Target, UPF0127 protein PYRAB11210 from Pyrococcus abyssi: MGVIINESKSVKWEGKVEIADNFIKRAFGFMLRNPGHALIFILPFETRFNATIHGFFMLKSIDVIFLDSEKTVVDVTTLRPWRIYVPKKAAKYVIEGPVGLRKVLKVEVGDKVEWIT

Starting antibody Fv: VH: QVQLVQSGAEVKKPGASVKVSCKASGYTFTGYFINWVRQAPRQGLEWMGMIDPYYGATRYAQKFKDRVTMTRDTSTSTVYMELSSLRSEDTAVYYCARNGIPTPVGGFAYWGQGTLVTVSS VL: DIVMTQTPLSLSVTPGQPASISCRSSESLEDDNGISFLYWYLHKPGQPPQLLIYLVSNLYSGVPDRFSGSGSGTDFTLKISRVEAEDVGVYYCMQYREGQFTFGGGTKVEIK

In silico complex, binder last:
């Protein structure tokens, strides 16, 4: 079990928090999986195009939060199946989770976000 | 490096089926989508569909959905495209292609050499 | 399905001169962030197609900078600032939307 914390607003989301720590998790995310938990991607550097996410073969929509290297929110979206989303700004971290994640966390661009796995 | 090697040319009669193979090497086979694209003589490129080799999930172009089947064998790092109920207009070169970088937005960066399928009566 | 229309169908270019190829989609390819999933390929005789440009304007690794892409909405352009003999072939645009890829009809480029 883990937690994702919006430090700017003092709210949290509780649930399993997984780091995408192998190639398959990084390549496919929630593809053909029920998004019942949060999945966090850590990129080698801040990037816009390499932070792109896709919904190929996804079963359900997901909430996605993009963070810069300071863990400041730079973009937020809900990705639908078969869509591709290029973030508005370069990101270092990408948080994917069930729809509702962004509402619970009350995330807005500029907020600071941390997590505990 | 990344290499996609396809099976050899085929000659088929109308109404038959053909199954083209595409053997991948030089990368983690299950981590990338494979697309199939064909080109009939004096025609343009035509996307047929894609397969995810990890789960075996497929997405087909509407034109081919009733006649095409894509499969894979992870033990041999090979994908297959089968086209049934062949017609003369299915005479074409068939290519497999893998996504480029950044995935998935990098288009079709790596291509097999092509497989000529000739359908003649 | 989205229809992709390329013009011209063929183009004869004096070596060293510029070339311009148009690709038009039947619907806007633009997402909410102004991103269009549009690609350019070159298919040379006897070779598989090769990727030139992804996401409208980004050169794929190893592609000479004499190639450039531009456009938005429904109208996209590939330009070659100085055509060379190795640029001969058929150029295709390709789009992605909603789980489907579609190629344009192609533009043949020849040297004259």
């Amino acid at each position: 079990m883990g937690v994702i914390i919006n430090e700017s607003k003092s709210v949290k989301w509780e649930g399993k928090v997984e780091i995408a720590d192998n190639f398959i998790k990084r390549a496919f995310g929630f593809m053909l999986r029920n998004p019942g938990h949060a999945l966090i991607f850590i990129l080698p550097f801040e990037t816009r195009f390499n932070a792109t996410i896709h919904g190929f073969f996804m079963l359900k929509s997901i909430d996605v939060i993009f963070l810069d290297s300071e863990k400041t929110v730079v973009d937020v979206t809900t990705l639908r199946p078969w869509r591709i989303y290029v973030p508005k700004k370069a990101a270092k971290y990408v948080i994917e989770g069930p729809v509702g994640l962004r509402k619970v966390l009350k995330v807005e661009v500029g907020d600071k976000v941390e997590w505990i796995t | 490096q990344v290499q996609l090697v396809q099976s050899g040319a085929e000659v088929k009669k109308p109404g038959a089926s053909v199954k083209v193979s595409c053997k991948a090497s030089g990368y983690t086979f299950t981590g990338y989508f494979i697309n199939w694209v064909r080109q009939a003589p004096r025609q343009g490129l035509e996307w047929m569909g894609m397969i995810d080799p990890y789960y075996g999930a497929t997405r087909y172009a509407q034109k081919f959905k009733d006649r095409v089947t894509m499969t894979r064998d992870t033990s041999t790092s090979t994908v297959y495209m089968e086209l049934s109920s062949l017609r003369s207009e299915d005479t074409a070169v068939y290519y497999c292609a893998r996504n480029g970088i950044p995935t998935p937005v990098g288009g079709f960066a790596y291509w097999g050499q092509g497989t000529l399928v000739t359908v003649s009566s | 399905d989205i229809v992709m229309t390329q013009t011209p169908l063929s183009l004869s270019v004096t070596p060293g001169q510029p070339a311009s190829i148009s690709c038009r989609s039947s619907e806007s390819l633009e997402d909410d962030n102004g991103i269009s999933f549009l690609y350019w390929y070159l298919h040379k005789p006897g070779q598989p197609p090769q990727l030139l440009i992804y996401l409208v304007s980004n050169l794929y690794s190893g592609v000479p900078d004499r190639f450039s892409g531009s456009g938005s909405g429904t109208d996209f352009t590939l330009k070659i600032s100085r055509v060379e003999a190795e640029d001969v072939g058929v150029y295709y645009c390709m789009q992605y939307r909603e789980g489907q890829f579609t190629f344009g009809g192609g533009t043949k480029v020849e040297i004259k």

The site is largely hydrophobic, with target Phe23, Phe28 and Phe49 in helices and Phe56, Phe57, Trp82, Ile84 and Val86 in loops. All structures and binding effects here are computed, not measured. Numbering runs sequentially along each chain, without an antibody scheme. Each mutant is made from, and compared with, the incumbent, the best design so far.

## Mutant 1

Problem: Do heavy-chain Tyr54 to Lys and light-chain Asn33 to Lys strengthen the predicted hold on the target?

Solution: No, predicted binding gets weaker. Tyr54 rests against target Ile24 and Phe28, while Asn33 hydrogen-bonds to target Tyr85 and the Val86 backbone. The lysines give up these interactions and sit near target Arg33 and Lys88, respectively, so charge repulsion probably adds to the cost.

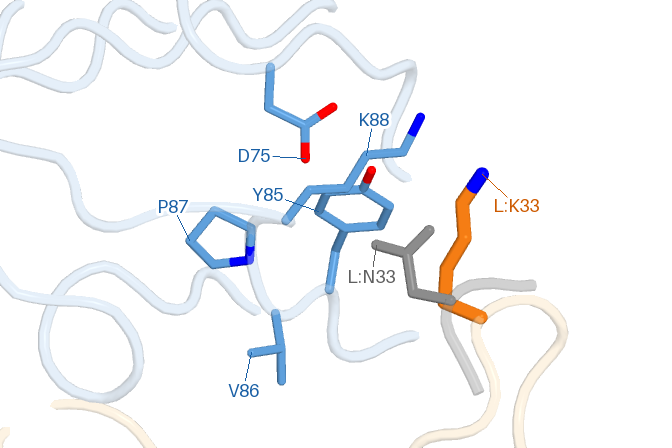
Light-chain Asn33 to Lys is shown near target Tyr85, Val86 and Lys88, with the old side chain gray, the new orange and the target blue. Dashes in these pictures mark polar contacts in a single prediction; the text counts only contacts that most of the models share.

## Mutant 2

Problem: Would heavy-chain Ala57 to Glu and Arg59 to Tyr tighten or loosen the modelled grip?

Solution: Loosen it, by prediction. Glu57 gains a salt bridge to target Arg33, and Tyr59 keeps the arginine's contacts with target Phe57 and Trp82. Neither explains the decline, though lost packing elsewhere, on target Phe23 and Met31, may contribute.

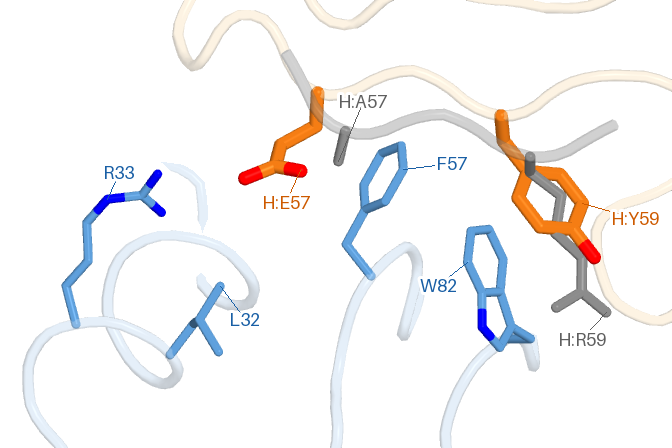
Heavy-chain Arg59 to Tyr and Ala57 to Glu appear beside target Arg33, Phe57 and Trp82.

## Mutant 3

Problem: With heavy-chain Phe33 to Gln, Thr58 to Leu and Val105 to Tyr, plus light-chain Asn33 to Lys, would predicted binding suffer?

Solution: Yes, it is expected to suffer badly. The antibody can no longer be placed reliably, so its new contacts are unknown. Removing Phe33, which touches target Phe28, Met31, His54, Phe56 and Phe57, is a plausible cause, but the four edits cannot be separated.

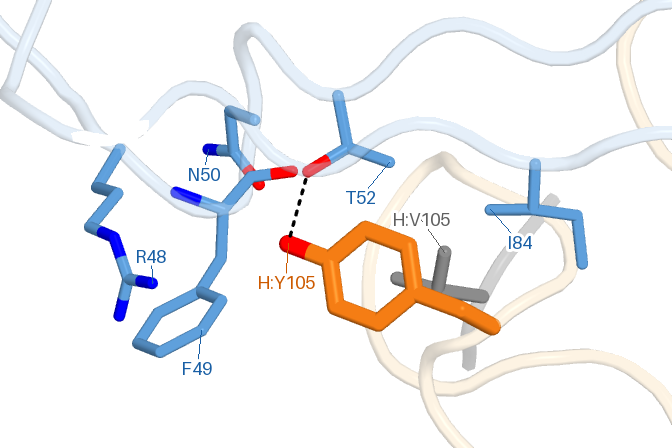
Heavy-chain Val105 to Tyr is drawn with target Phe49, Asn50 and Thr52.

## Mutant 4

Problem: Do heavy-chain Gly31 to Met and light-chain Ile35 to Trp strengthen the computed hold?

Solution: No, predicted binding stays roughly where it was, and neither edit is kept. Met31 reaches target Ile24 and Lys25, and Trp35 extends from target Val86 to Arg48 and Phe49. However, the antibody shifts and loses contacts on target Phe23 and Phe28, perhaps cancelling the gains.

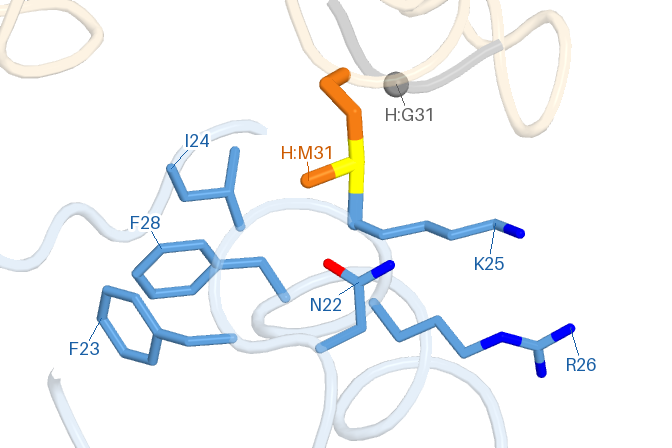
Heavy-chain Gly31 to Met sits near target Phe23, Ile24 and Lys25.

## Mutant 5

Problem: Would heavy-chain Tyr54 to Gly and light-chain Glu30 to Leu tighten or loosen the predicted grip?

Solution: Likely neither, as modelled, so the incumbent stays. Gly54 gives up the ring's packing on target Ile24 and Phe28, while heavy-chain Asp52 finds a possibly compensating salt bridge to target Lys25. Light-chain position 30 has no lasting contact in either form.

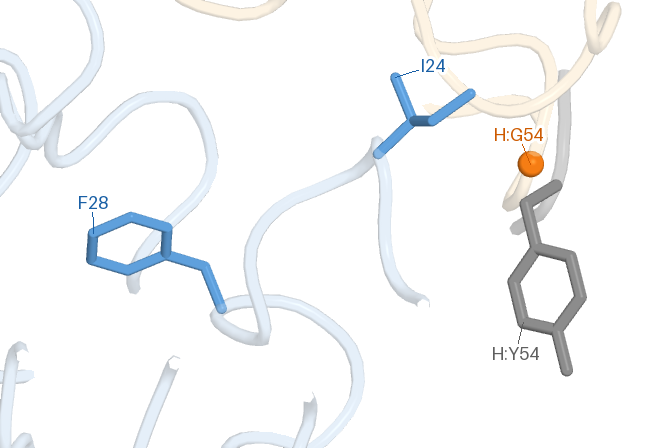
Heavy-chain Tyr54 to Gly is shown with target Ile24 and Phe28.

## Mutant 6

Problem: If heavy-chain Gly31 to Ile and light-chain Gly99 to Met were made, would computed binding suffer?

Solution: Yes, it is predicted to suffer. Ile31 lies against target Phe23, Ile24 and Arg26, and Met99 against target Trp82. Yet heavy-chain Thr28 and Tyr32 leave target Phe23, and heavy-chain Phe33 leaves target Phe28. The same losses accompany Met31 in mutant 4, suggesting that bulk here displaces existing packing.

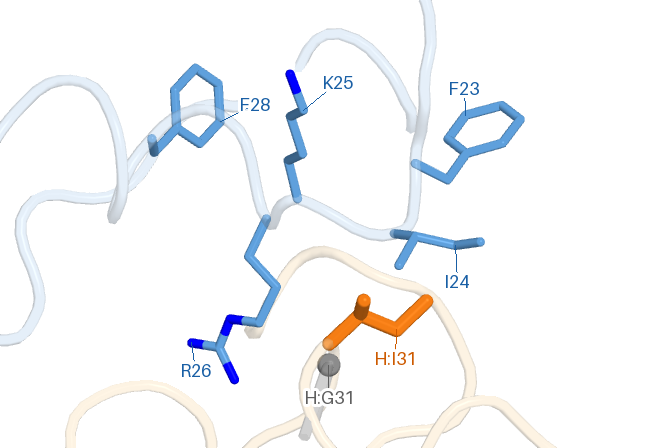
Heavy-chain Gly31 to Ile appears beside target Phe23, Ile24 and Arg26.

## Mutant 7

Problem: Do heavy-chain Tyr54 to Gly, Thr103 to Asn and Gly106 to Phe, with light-chain Ile35 to Asn, strengthen the modelled hold?

Solution: Yes, they strengthen predicted binding, and all four enter the new incumbent. In the third heavy-chain binding loop, CDR-H3, Phe106 meets target Phe49, where glycine offered nothing, and Asn103 hydrogen-bonds to the backbone of target Thr52, a residue the threonine only grazed. These gains plausibly outweigh the packing surrendered by Gly54 and Asn35, although no edit is isolated.

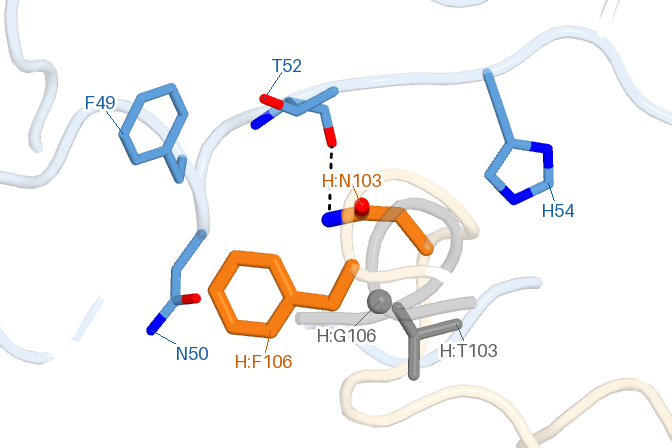
Heavy-chain Thr103 to Asn and Gly106 to Phe are drawn with target Phe49 and Thr52.

## Mutant 8

Problem: Would heavy-chain Ile101 to Leu tighten or loosen the computed grip?

Solution: Tighten it slightly, by prediction, and the edit is kept. Both isomers touch target Asn50. The different branching may let neighbours settle, since heavy-chain Asn103 adds a hydrogen bond to the target Phe49 backbone and heavy-chain Asp52 forms a salt bridge with target Arg26.

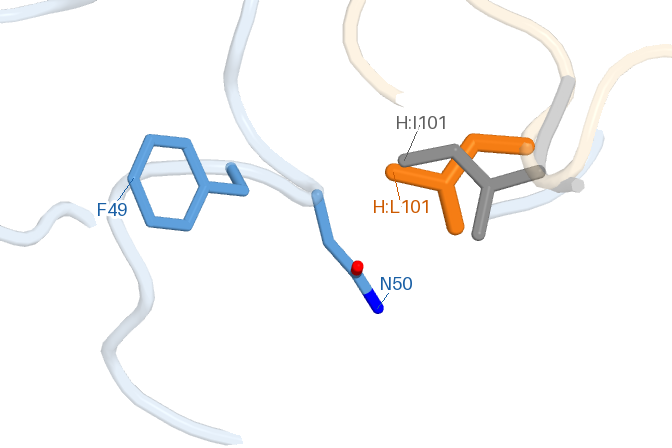
Heavy-chain Ile101 to Leu sits beside target Phe49 and Asn50.

## Mutant 9

Problem: With heavy-chain Asn103 to Thr and Phe106 to Gly, plus light-chain Glu30 to Val and Gln100 to Leu, would predicted binding suffer?

Solution: Yes, the computed loss is large. Thr103 still touches target Thr52 but lacks both backbone hydrogen bonds, and Gly106 cannot reach target Phe49. Neither light-chain position makes a stable contact before or after, so the CDR-H3 reversions are the likelier cause.

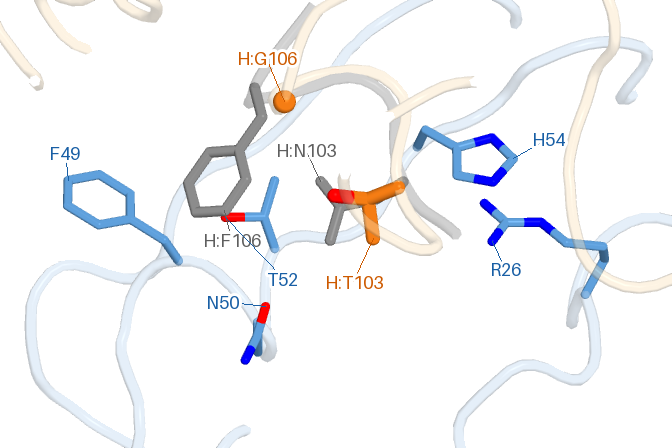
Heavy-chain Asn103 to Thr and Phe106 to Gly appear with target Phe49, Thr52 and His54.

## Mutant 10

Problem: Do heavy-chain Asp52 to Asn, Tyr55 to Ala and Phe106 to Gly, with light-chain Phe37 to Ser, strengthen the modelled hold?

Solution: No, predicted binding gets much weaker. Three rings disappear: Tyr55 from target Phe28, Gly29 and Arg33, Phe106 from target Phe49, and Phe37 from target Ile84 and Val86. Neutral Asn52 also loses the salt bridge to target Arg26. Stripping so much packing probably matters, but each edit's share is unclear.

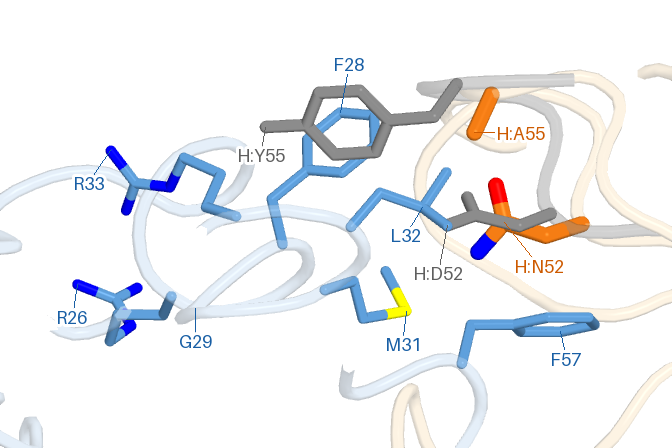
Heavy-chain Asp52 to Asn and Tyr55 to Ala are shown near target Arg26, Phe28 and Phe57.

## Mutant 11

Problem: Would light-chain Tyr54 to Trp tighten or loosen the predicted grip?

Solution: Loosen it slightly, as modelled. This framework position touches target Phe49 with either ring, so the larger one finds no new partner. Some heavy-chain contacts move from target Arg26 to Lys25, but the contacts do not clearly explain the small decline.

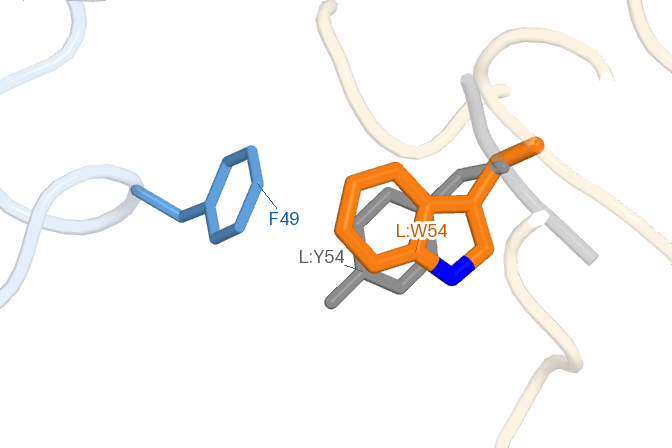
Light-chain Tyr54 to Trp is drawn beside target Phe49.

## Mutant 12

Problem: If heavy-chain Asp52 to His, Asn99 to Ser, Leu101 to Gly and Asn103 to Thr were made, would computed binding suffer?

Solution: No, it is expected to hold steady, and the incumbent stays. His52 trades the salt bridge for packing on target Phe28 and Met31, Gly101 leaves target Asn50, and position 99 remains out of contact. Thr103 again loses the backbone hydrogen bonds, this time with heavy-chain Phe106 present. That hints that the ring matters more in mutant 9, though His52 may compensate here.

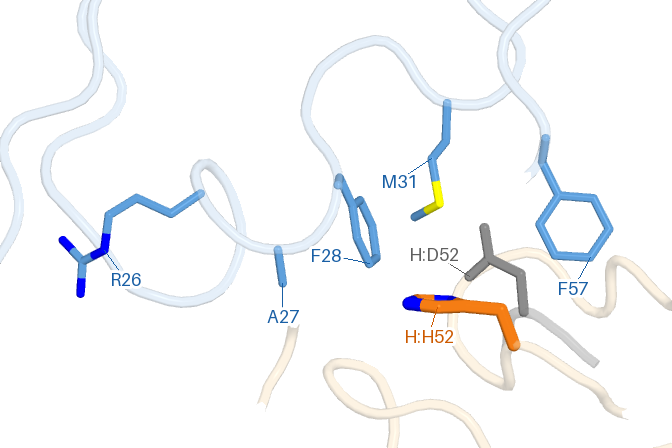
Heavy-chain Asp52 to His appears among target Arg26, Phe28, Met31 and Phe57.

## Mutant 13

Problem: Do heavy-chain Asp52 to Ser and Tyr55 to Ala strengthen the modelled hold?

Solution: Yes, they strengthen predicted binding, and both are carried forward. Ser52 still touches target Phe57 and Ala55 target Phe28, although the salt bridge to target Arg26 goes. Heavy-chain Thr28 and Tyr32 regain target Phe23, and heavy-chain Phe33 regains target Met31. The smaller pair may let the neighbouring CDR-H1 loop seat better on this hydrophobic patch.

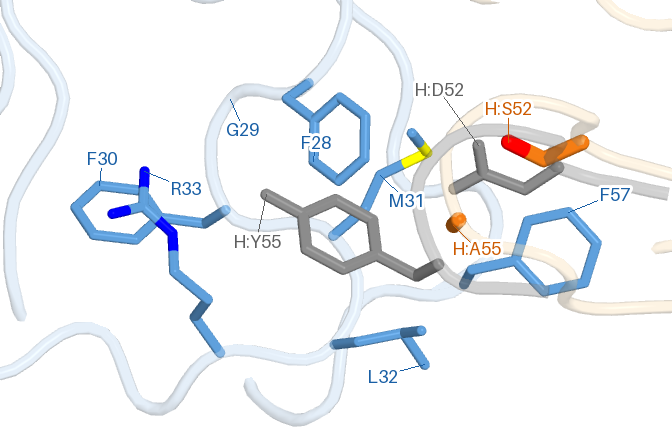
Heavy-chain Tyr55 to Ala and Asp52 to Ser sit near target Phe28, Met31 and Phe57.

## Mutant 14

Problem: Would heavy-chain Ser52 to Leu, Gly54 to Tyr and Phe106 to Gly, with light-chain Gln100 to Arg, tighten or loosen the computed grip?

Solution: Loosen it greatly, by prediction. Leu52 and Tyr54 add packing on target Phe28, and Arg100 finds no stable partner. Gly106 abandons target Phe49, and heavy-chain Asn103 loses its backbone hydrogen bonds. Mutants 9 and 10 also remove Phe106 and fall sharply, suggesting that this ring anchors CDR-H3.

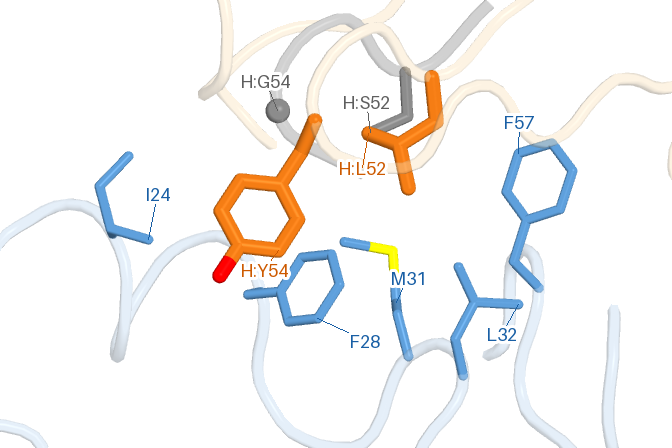
Heavy-chain Ser52 to Leu and Gly54 to Tyr are shown with target Phe28, Met31 and Phe57.

## Mutant 15

Problem: With heavy-chain Ala55 to Tyr and Leu101 to Asp, plus light-chain Arg97 to Ser and Gln100 to Ser, would predicted binding suffer?

Solution: No, it holds steady in the model, and the incumbent remains. Tyr55 covers target Phe28, Met31 and Leu32 and hydrogen-bonds to the Met31 backbone, while charged Asp101 loses the leucine's contact with target Phe49. These effects may cancel. Neither light-chain position engages the target consistently.

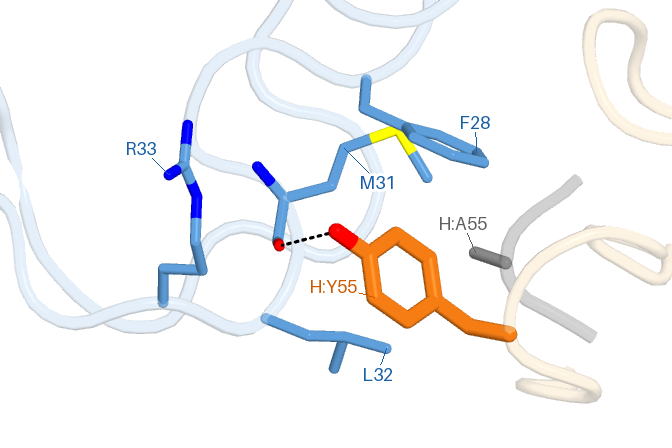
Heavy-chain Ala55 to Tyr appears beside target Phe28, Met31 and Leu32.

## Mutant 16

Problem: Do heavy-chain Gly54 to Tyr and Ala55 to Asn strengthen the computed hold?

Solution: No, predicted binding gets weaker. Tyr54 recovers target Ile24 and Phe28, but Asn55 leaves Phe28 and only brushes target Met31 and Leu32. Heavy-chain Ser52 also loses target Phe57. A polar amide may suit this greasy patch poorly, though either edit could be responsible.

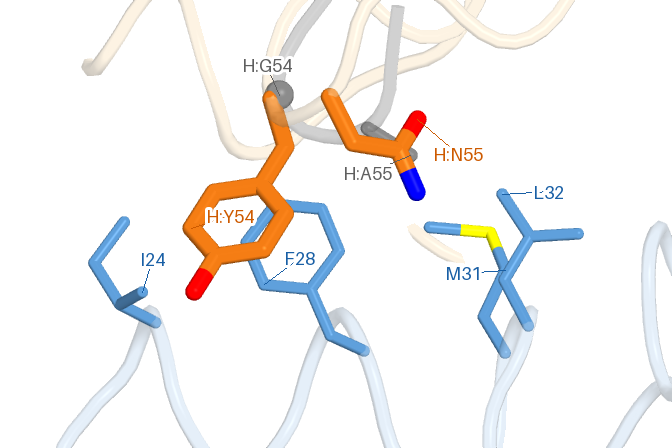
Heavy-chain Gly54 to Tyr and Ala55 to Asn are drawn with target Ile24, Phe28, Met31 and Leu32.

## Mutant 17

Problem: Would light-chain Phe37 to Asp tighten or loosen the modelled grip?

Solution: Loosen it, by prediction. Phe37 covers target Ile84 and Val86, whereas Asp37 hardly reaches Ile84, and heavy-chain Phe106 also slips off target Phe49. This lone edit suggests that a short, charged side chain is a poor partner for those aliphatic residues.

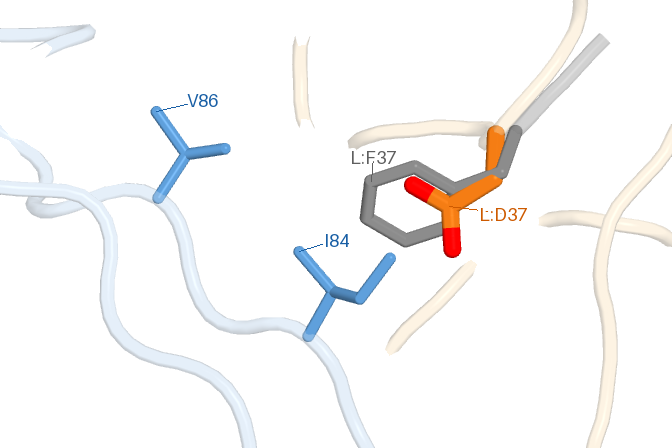
Light-chain Phe37 to Asp sits near target Ile84 and Val86.

## Mutant 18

Problem: If heavy-chain Arg59 to Trp and Asn103 to Tyr were made, would computed binding suffer?

Solution: Yes, it is predicted to suffer greatly. Trp59 keeps the contacts with target Phe57 and Trp82. Tyr103 swaps hydrogen bonds to the target Phe49 and Thr52 backbones for bonds to target Ala27 and His54, and heavy-chain Pro104 leaves target Phe56 and Ile84. The bulky tyrosine may displace CDR-H3, though Trp59 could share the blame.

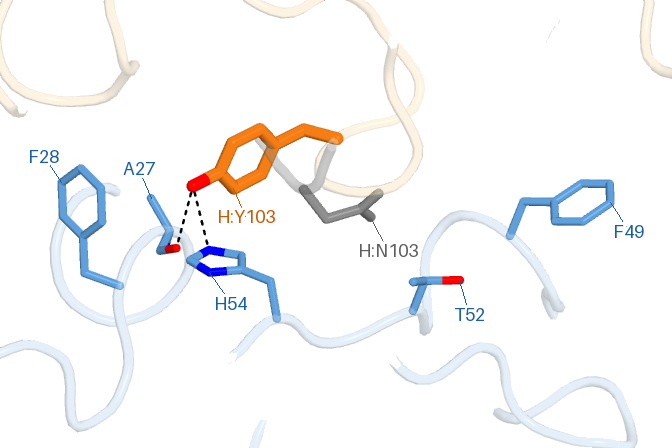
Heavy-chain Asn103 to Tyr is shown among target Ala27, Phe49, Thr52 and His54.

## The final design

Mutant 13 is the best overall, with far better predicted binding than the start and a confidently modelled interface. It carries heavy-chain Asp52 to Ser, Tyr54 to Gly, Tyr55 to Ala, Ile101 to Leu, Thr103 to Asn and Gly106 to Phe, plus light-chain Ile35 to Asn.

Final sequence: VH: QVQLVQSGAEVKKPGASVKVSCKASGYTFTGYFINWVRQAPRQGLEWMGMISPGAGATRYAQKFKDRVTMTRDTSTSTVYMELSSLRSEDTAVYYCARNGLPNPVFGFAYWGQGTLVTVSS VL: DIVMTQTPLSLSVTPGQPASISCRSSESLEDDNGNSFLYWYLHKPGQPPQLLIYLVSNLYSGVPDRFSGSGSGTDFTLKISRVEAEDVGVYYCMQYREGQFTFGGGTKVEIK

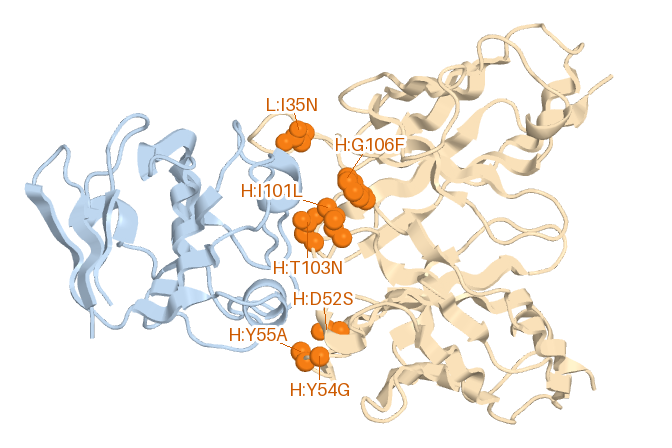
The final complex shows the target in pale blue and the binder in pale orange, with side chains that differ from the start as orange spheres.

## What does this target want?

The predictions favor hydrophobic cover for target Phe49, especially from heavy-chain Phe106, although that residue is never tested alone. Heavy-chain Leu101 and Val105 and light-chain Tyr54 and Leu55 surround the same ring. Nearby, heavy-chain Asn103 offers a compact amide to the target backbone, though threonine can be tolerated.

Heavy-chain Phe33, Met50 and Pro104 and light-chain Tyr96 supply the modelled nonpolar core around target Phe56, and light-chain Phe37 covers target Ile84 and Val86. Acidic light-chain Asp32 and Glu98 pair with target Arg83. Small residues at heavy-chain 52, 54 and 55 are favored as a set, though tyrosine can fit at 55.

The predictions disfavor removing the rings at heavy-chain 106 and light-chain 37. Less certainly, they argue against lysines beside the target's positive charges and aromatic bulk at heavy-chain 59 or 103. Extra contacts, as at heavy-chain 31, bring no predicted gain when existing packing is lost in exchange.